# Sequence edits to a minibinder against a RelE/ParE family toxin

The target is a type II toxin-antitoxin system RelE/ParE family toxin from Gammaproteobacteria, or possibly one domain of it.

Target sequence: MRIFKTSHFSKWANKEGLSDETLLLAVSEIESGLVDADLGGNVYKKRVATNNRGKSGGSRTLLAYKAGNKAFFVYGFAKNARSNVTQIELKALKALAKELLIYSNKELVNAITYGEIVEVLQND

Starting design: DNEEEEEEEKLTAMFLSAMLSFFNLLIEYEIVKEELEESDDDDEEEFKKKMKKLLKKMEKRLKIQKKVVKKQGKKQRKEKFNTYKSVLKKLKAQ

The two are predicted to dock like this:
């Protein structure tokens, strides 16, 4: 499983204190069908906690695209900031996710080189 | 050949960049719109006027960016098809 963050999501996640370990667990749960919503078009809604050391930080809602052996985190928000994404935003997210699905390994490396996505590194 | 693959890679990156820019601008627009809709304080009338003006500017930027996404998508698909055709010609020559 290869996991990526868009650069914008990566900046947001760092600001919110969301670790790559939290993202890895979220993808594992999505793979098992443990999602908060299946939004269609291989777009999933997943809630995660922001505090990994027992201190309350609240929940964050993540929008992830997952198909085959790839997953992308593209947007997230705090529960108290937004209740959900709009239909127009979801349509735009699905168009983005569809394009990312057809990327070859070479195209993924290129996207990383151009600074559009960051790969979440895992122990193999 | 390598030149066609390099052009395809460039156009693919430009298309992705355009789509991400559109998505991020759309998110910002919808957040501002939600804030305006939740404002019910009459003392904030000047704030509401500024936010409505901002929303109108963002709508124009979204329309422009949507056209950019469409144009970049067409360019990228055309170049991807040309690369595919080039590969097929090489395979038939073998």
């Amino acid at each position: 499983m290869r996991i990526f963050k868009t650069s914008h999501f990566s900046k947001w996640a760092n600001k919110e204190g969301l670790s790559d370990e939290t993202l890895l667990l979220a993808v594992s749960e999505i793979e098992s069908g443990l999602v908060d919503a299946d939004l269609g078009g291989n777009v999933y809604k997943k809630r995660v906690a922001t505090n990994n050391r027992g201190k309350s930080g609240g929940s964050r809602t993540l929008l992830a695209y997952k198909a085959g052996n790839k997953a992308f985190f593209v947007y997230g928000f705090a529960k108290n900031a937004r209740s959900n994404v709009t239909q127009i935003e979801l349509k735009a997210l699905k168009a983005l996710a569809k394009e990312l699905l057809i990327y070859s390994n070479k195209e993924l490396v290129n996207a990383i080189t151009y600074g559009e996505i960051v790969e979440v590194l895992q122990n193999d | 050949d390598n030149e066609e693959e390099e052009e395809e890679e460039k156009l693919t990156a430009m298309f992705l960049s355009a789509m991400l820019s559109f998505f991020n601008l759309l998110i910002e627009y919808e957040i501002v719109k939600e804030e305006l809709e939740e404002s019910d304080d009459d003392d904030e009338e000047e704030f509401k006027k500024k936010m409505k003006k901002l929303l109108k500017k963002m709508e124009k930027r979204l329309k422009i960016q949507k056209k950019v996404v469409k144009k970049q998508g067409k360019k990228q698909r055309k170049e991807k098809f040309n690369t595919y055709k080039s590969v097929l010609k090489k395979l038939k020559a073998q």

The starting design is a helical minibinder of 94 residues. Its first helix lies along the target, presenting Phe15, Leu16, Met19, Leu20, Phe23, Leu26 and Ile27 to a surface that includes target Tyr75, Ile88, Leu93, Leu96 and Leu100. On either side, binder glutamates form salt bridges with target Lys106 and Arg82, while Lys80 in the binder's third helix pairs with target Glu107.

All structures and outcomes here are computed predictions for the interface, not measurements. Each variant is built on and compared with the baseline, the best design up to that point.

## 1. L20Y

Binder Leu20, midway along the first helix, rests against target Thr6, Leu96 and Glu116. L20Y is predicted to hurt binding severely, and the variant has no reliable docked position. The site probably fits leucine closely and cannot accommodate a rigid phenol ring.

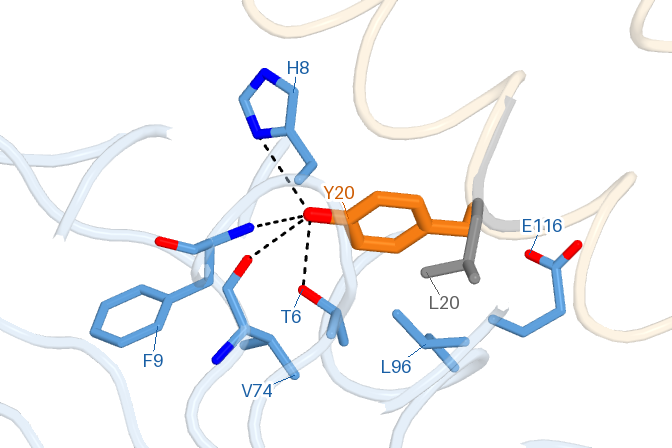
L20Y near target Thr6, Leu96 and Glu116, with the old side chain gray, the new one orange and target residues blue. In every panel, a dashed line is a polar contact in that particular model; some don't hold up in repeat predictions, and the text doesn't count them.

## 2. S21N, I27S and F47Y

Binder Ile27 touches target Tyr75 and Glu89, while Ser21 and Phe47 make no lasting contact. Predicted affinity improves, and all three edits enter the baseline. Ser27 still meets Tyr75, binder Phe23 now reaches Glu89, and Asn21 and Tyr47 stay off the target. A small polar residue may suit this partly polar edge, but no edit can be credited separately.

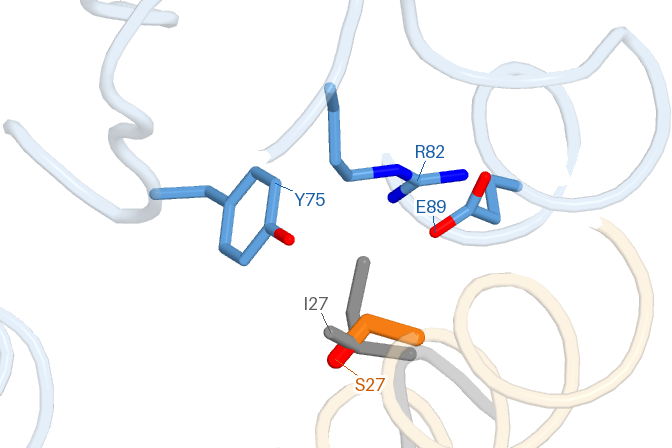
I27S beside target Tyr75, Arg82 and Glu89.

## 3. T12I, L16M and E30H

Binder Thr12 touches target Tyr103, Leu16 touches Leu100 and Glu116, and Glu30 touches Thr86 and Glu89. For predicted binding, this combination is a large step backward. All those contacts persist, Ile12 adds a backbone hydrogen bond with Tyr103, and Met16 extends to target Tyr103 and Ala111. The contacts do not explain the loss.

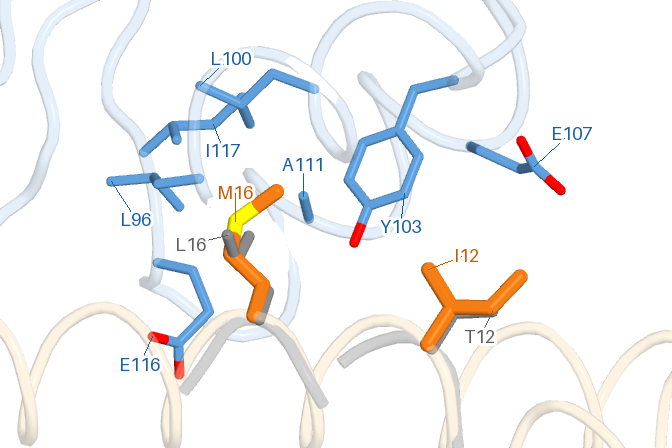
L16M and T12I among target Leu100, Tyr103, Ala111 and Glu116.

## 4. L26G

Binder Leu26 lies against target Ile88 and Glu89. With glycine there, binding is expected to weaken sharply, and the binder's placement becomes uncertain. Glycine removes the nonpolar cover over Ile88 and favors helices poorly; either effect could be responsible.

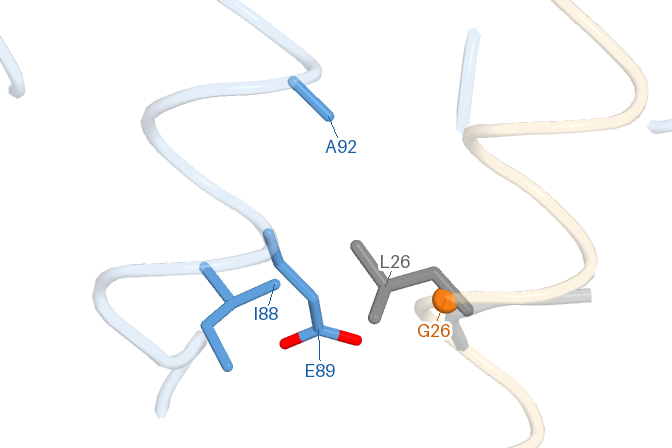
L26G opposite target Ile88, Glu89 and Ala92.

## 5. K80N

Binder Lys80 forms a salt bridge with target Glu107. The prediction for K80N is weaker binding. Asn80 holds no contact with the target, probably because it is too short and lacks the charge to engage Glu107 in this arrangement.

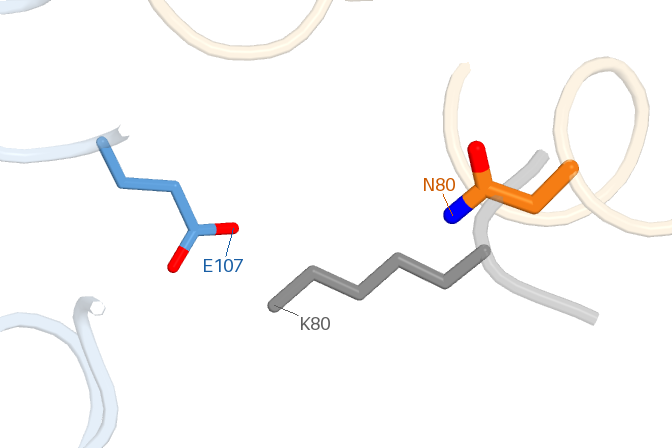
K80N and target Glu107.

## 6. A13H, L16Y and F23H

Binder Ala13 touches target Tyr114, Leu16 meets Leu100 and Glu116, and Phe23 sits against Tyr75, Glu89 and Leu93. The variant is modelled as a badly impaired binder, with no dependable docking. Putting polar rings at three nonpolar positions plausibly disrupts the fit, though their individual effects are unknown.

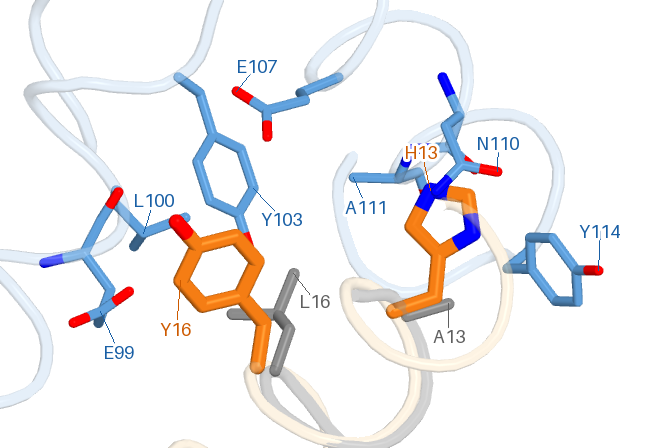
L16Y and A13H laid onto the earlier design's pose, near target Leu100, Tyr103 and Tyr114.

## 7. T12D and M19H

Binder Thr12 contacts target Tyr103, and Met19 lies over target Leu96 and Glu99. Together the edits greatly reduce predicted binding. Asp12 hydrogen bonds with target Tyr103 and Asn110 but approaches the negative charge of Glu107. His19 adds target Ala95, while binder Leu20 loses Leu96. Charge repulsion and disturbed nonpolar packing may outweigh the new hydrogen bonds.

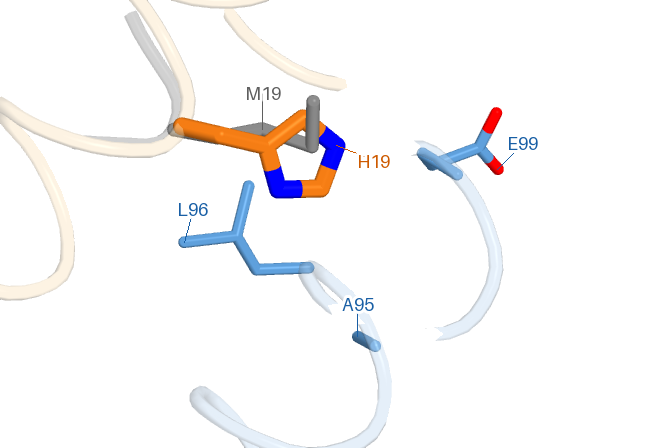
M19H against target Ala95, Leu96 and Glu99.

## 8. L20P and K80Y

Binder Leu20 contacts target Thr6 and Leu96, and Lys80 pairs with target Glu107. Computed affinity falls far below the baseline, and no trustworthy complex emerges. Proline likely distorts the main binding helix, although the tyrosine may also contribute by removing a positive charge.

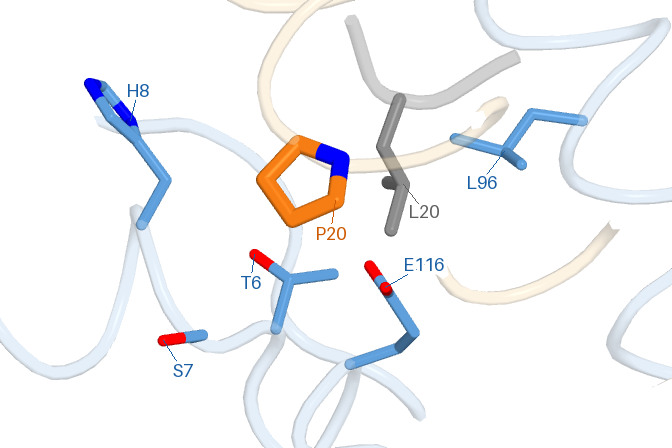
L20P laid onto the earlier design's pose, near target Thr6, His8 and Leu96.

## 9. E9R

Binder Glu9 forms a salt bridge with target Lys106 and touches Asn110, with a backbone hydrogen bond. E9R is neither a gain nor a loss in predicted binding, so the baseline stands. Arg9 keeps the Asn110 contacts but sits near the positive Lys106, which also loses its bridge to binder Glu5. These peripheral charge pairs appear to contribute little.

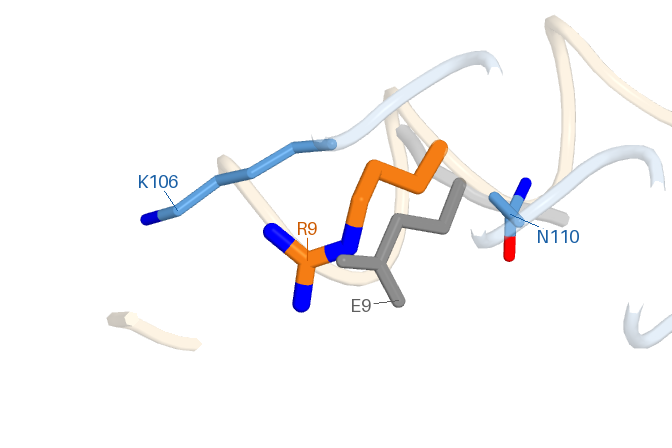
E9R beside target Lys106 and Asn110.

## 10. K10R, L16R and L20A

Binder Lys10 grazes target Tyr114, Leu16 touches Leu100 and Glu116, and Leu20 touches Thr6 and Leu96. With these edits, binding is expected to weaken drastically, and the model cannot place the binder with confidence. Arg16 brings a charge to a largely nonpolar patch and Ala20 probably leaves a gap, both likelier causes than the conservative K10R.

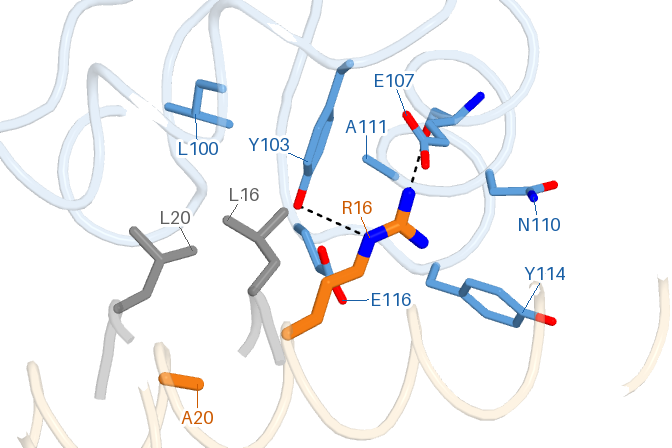
L16R and L20A with target Leu100, Tyr103 and Glu116.

## 11. A13L and T83V

Binder Ala13 touches target Tyr114, while Thr83 in the third helix has no consistent partner. The prediction is stronger binding, and both edits join the baseline. Leu13 reaches target Asn110 and Ala111 as well as Tyr114; Val83 makes no stable contact at this stage. Leucine may fill space that alanine left open, but the two edits are not separated.

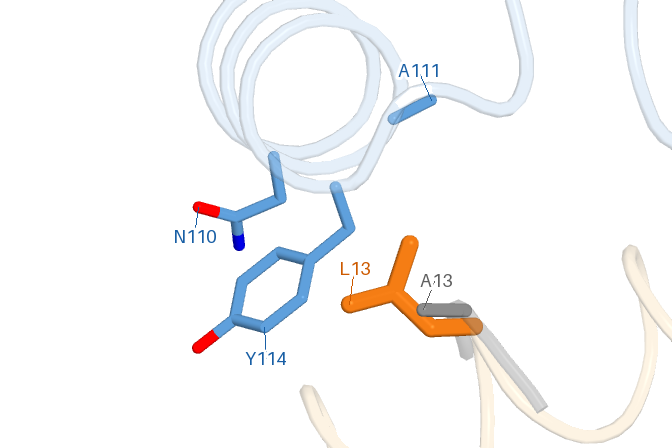
A13L against target Asn110, Ala111 and Tyr114.

## 12. V69P

Binder Val69, in the second helix, does not engage the target. V69P is modelled as an improved binder and becomes the baseline. Pro69 also stays off the target, but binder Arg77 gains contact with target Glu99, Met19 reaches Ala95, and Glu5 again bridges to Lys106. The effect seems indirect: proline may bend or end the second helix and so reposition the third.

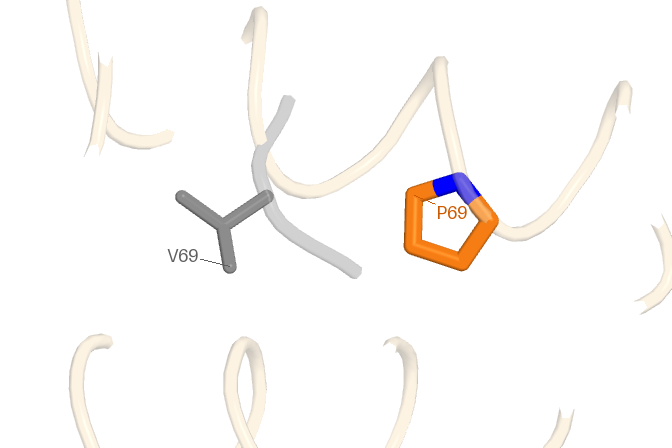
V69P, with the old binder laid onto the new pose and no target residue close enough to draw.

## 13. E3P

Binder Glu3, at the start of the first helix, has no regular target contact. E3P neither helps nor hurts predicted binding and is not retained. Pro3 remains clear of the target, though binder Ser27 gains a hydrogen bond with target Tyr75. Proline is generally easy to accommodate in a helix's first turn.

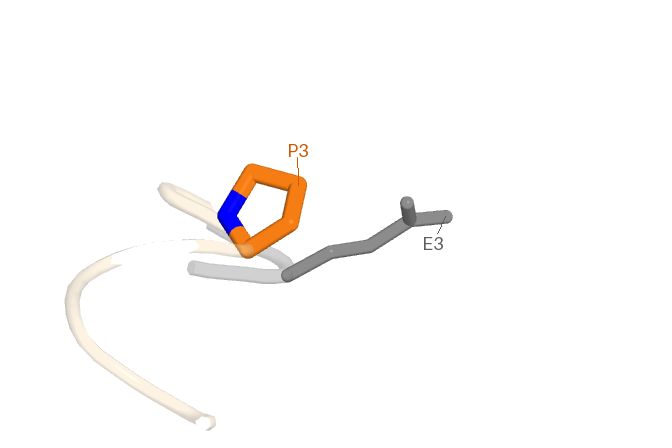
E3P, with no target residue close enough to draw.

## 14. E9K and I31S

Binder Glu9 pairs with target Lys106, and Ile31 leans against target Arg82. Predicted affinity holds level, leaving the baseline unchanged. Lys9 gives up the bridge and touches target Asn110, Ser31 only brushes Arg82, and binder Glu34 gains a hydrogen bond with target Ser83. Both ends of the contact strip seem adaptable.

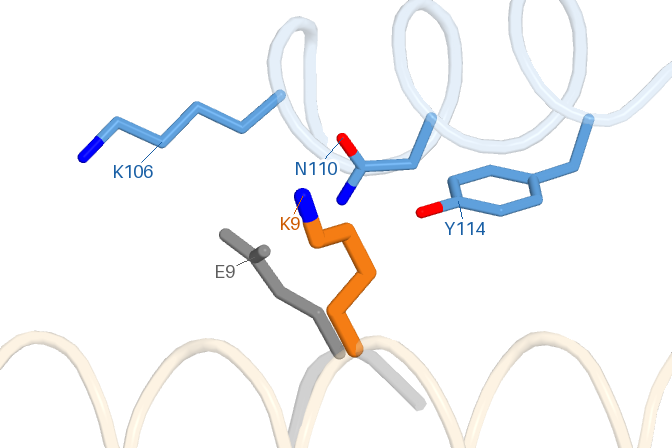
E9K near target Lys106, Asn110 and Tyr114.

## 15. E3P, E6K and N24F

Binder Asn24 touches and hydrogen bonds with target His8, whereas Glu3 and Glu6 lack stable partners. In predicted binding the variant matches the baseline, and it is set aside. Pro3 and Lys6 stay off the interface. Phe24 keeps the His8 contact, perhaps offsetting the lost hydrogen bond through ring packing.

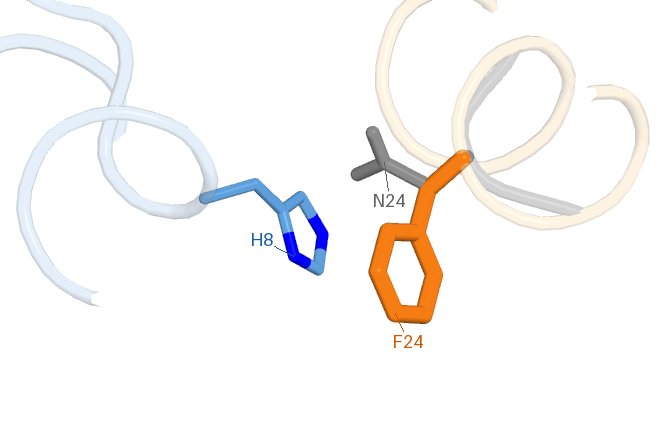
N24F beside target His8.

## 16. N24F and K80I

Binder Asn24 hydrogen bonds with target His8. In the current baseline, binder Lys80 lies against target Lys98 and Glu99, forming a salt bridge with the latter. With both edits, binding is expected to stay about the same, and neither is kept. Phe24 touches His8 and Ile80 touches Glu99, while binder Met19 loses target Ala95. Here nonpolar contact at position 80 may substitute for the charge pair.

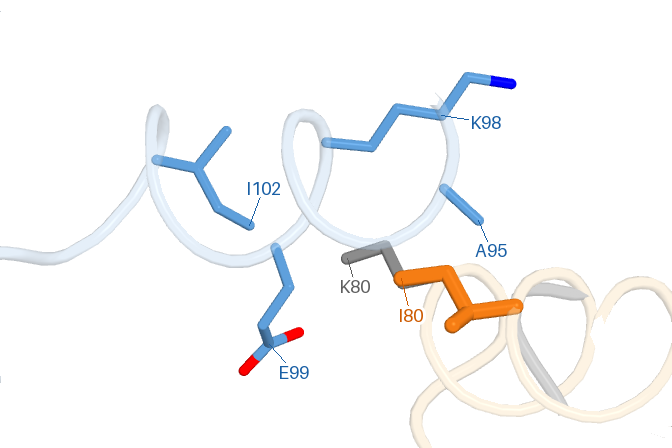
K80I near target Ala95, Lys98 and Glu99.

## 17. N24F

This variant changes only binder Asn24, the hydrogen-bonding partner of target His8. The prediction shows no difference, so Asn24 stays. Phe24 again rests against His8, suggesting that this position accepts either polar or aromatic contact.

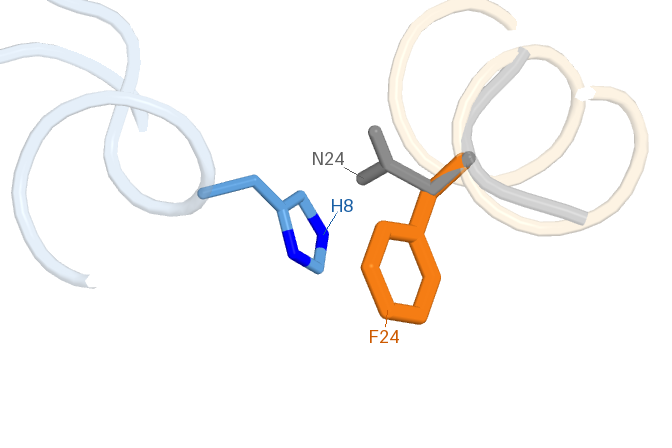
N24F on its own, next to target His8.

## 18. E30H and K80M

Binder Glu30 touches target Thr86 and Glu89, and Lys80 engages target Lys98 and Glu99. The variant is modelled as a much poorer binder. His30 shifts to target Arg82 and Met80 to Ala95, while binder Leu16 loses Leu100, Met19 loses Ala95 and Ile31 loses Arg82. The whole helix may be displaced. E30H also appears in variant 3, which makes it a suspect, but it is never tested alone.

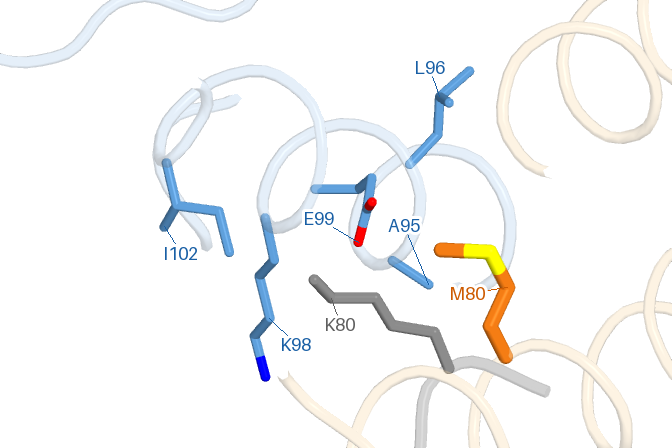
K80M near target Ala95, Lys98 and Glu99.

## 19. S17K

Binder Ser17 hydrogen bonds with target Glu116. S17K leaves predicted binding essentially unchanged and is not adopted. Lys17 lies against Glu116 without forming a salt bridge, so one modest contact apparently replaces another.

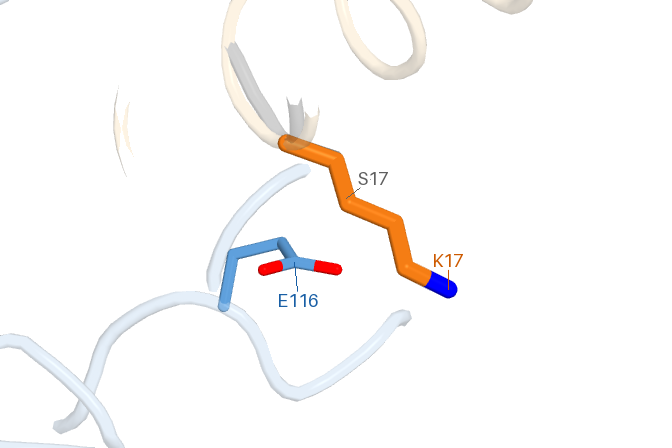
S17K beside target Glu116.

## The resulting design

The best design is variant 12, which carries A13L, S21N, I27S, F47Y, V69P and T83V. It is predicted to bind far better than the starting design, with a confidently modelled interface.

Final sequence: DNEEEEEEEKLTLMFLSAMLNFFNLLSEYEIVKEELEESDDDDEEEYKKKMKKLLKKMEKRLKIQKKVPKKQGKKQRKEKFNVYKSVLKKLKAQ

Its third helix forms a second contact strip. Binder Arg77 and Lys80 pair with target Glu99, Val83 and Tyr84 cover target Ala95, and Val87 and Leu91 meet target Ile88.

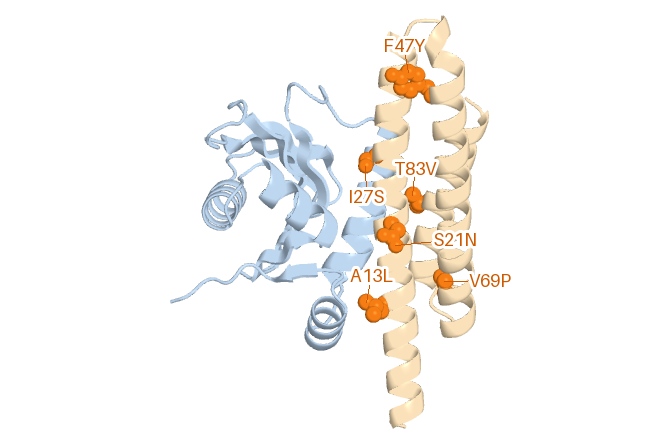
The final complex, with the target pale blue, the binder pale orange and side chains that differ from the start as orange spheres.

## What the target wants from a binder

The predictions favor a continuous nonpolar face on the binder's first helix. Leu20 against target Thr6 and Leu96, and Leu26 against Ile88, have the most direct support. Binder Leu16 at target Leu100, Met19 at Leu96 and Phe23 at Tyr75 and Leu93 also appear worth preserving, although they are changed only in combinations.

Around that core, the favored design has leucine at binder position 13, facing target Ala111 and Tyr114, and a small serine at 27, facing Tyr75; both come from grouped edits. Proline at 69 helps predicted binding, possibly by positioning the third helix. Binder position 80 suits lysine near a target glutamate, with isoleucine tolerated in the later arrangement and asparagine unfavorable in the earlier one. Positions 3, 6, 9, 17, 24 and 31 accept the substitutions tried, without predicted gain.

The predictions disfavor glycine or proline within the main contact strip, and bulky polar or charged side chains in its nonpolar center. Histidine at binder position 30 and aspartate at 12, near target Glu107, also warrant caution. Added contacts or hydrogen bonds do not by themselves signal stronger predicted binding.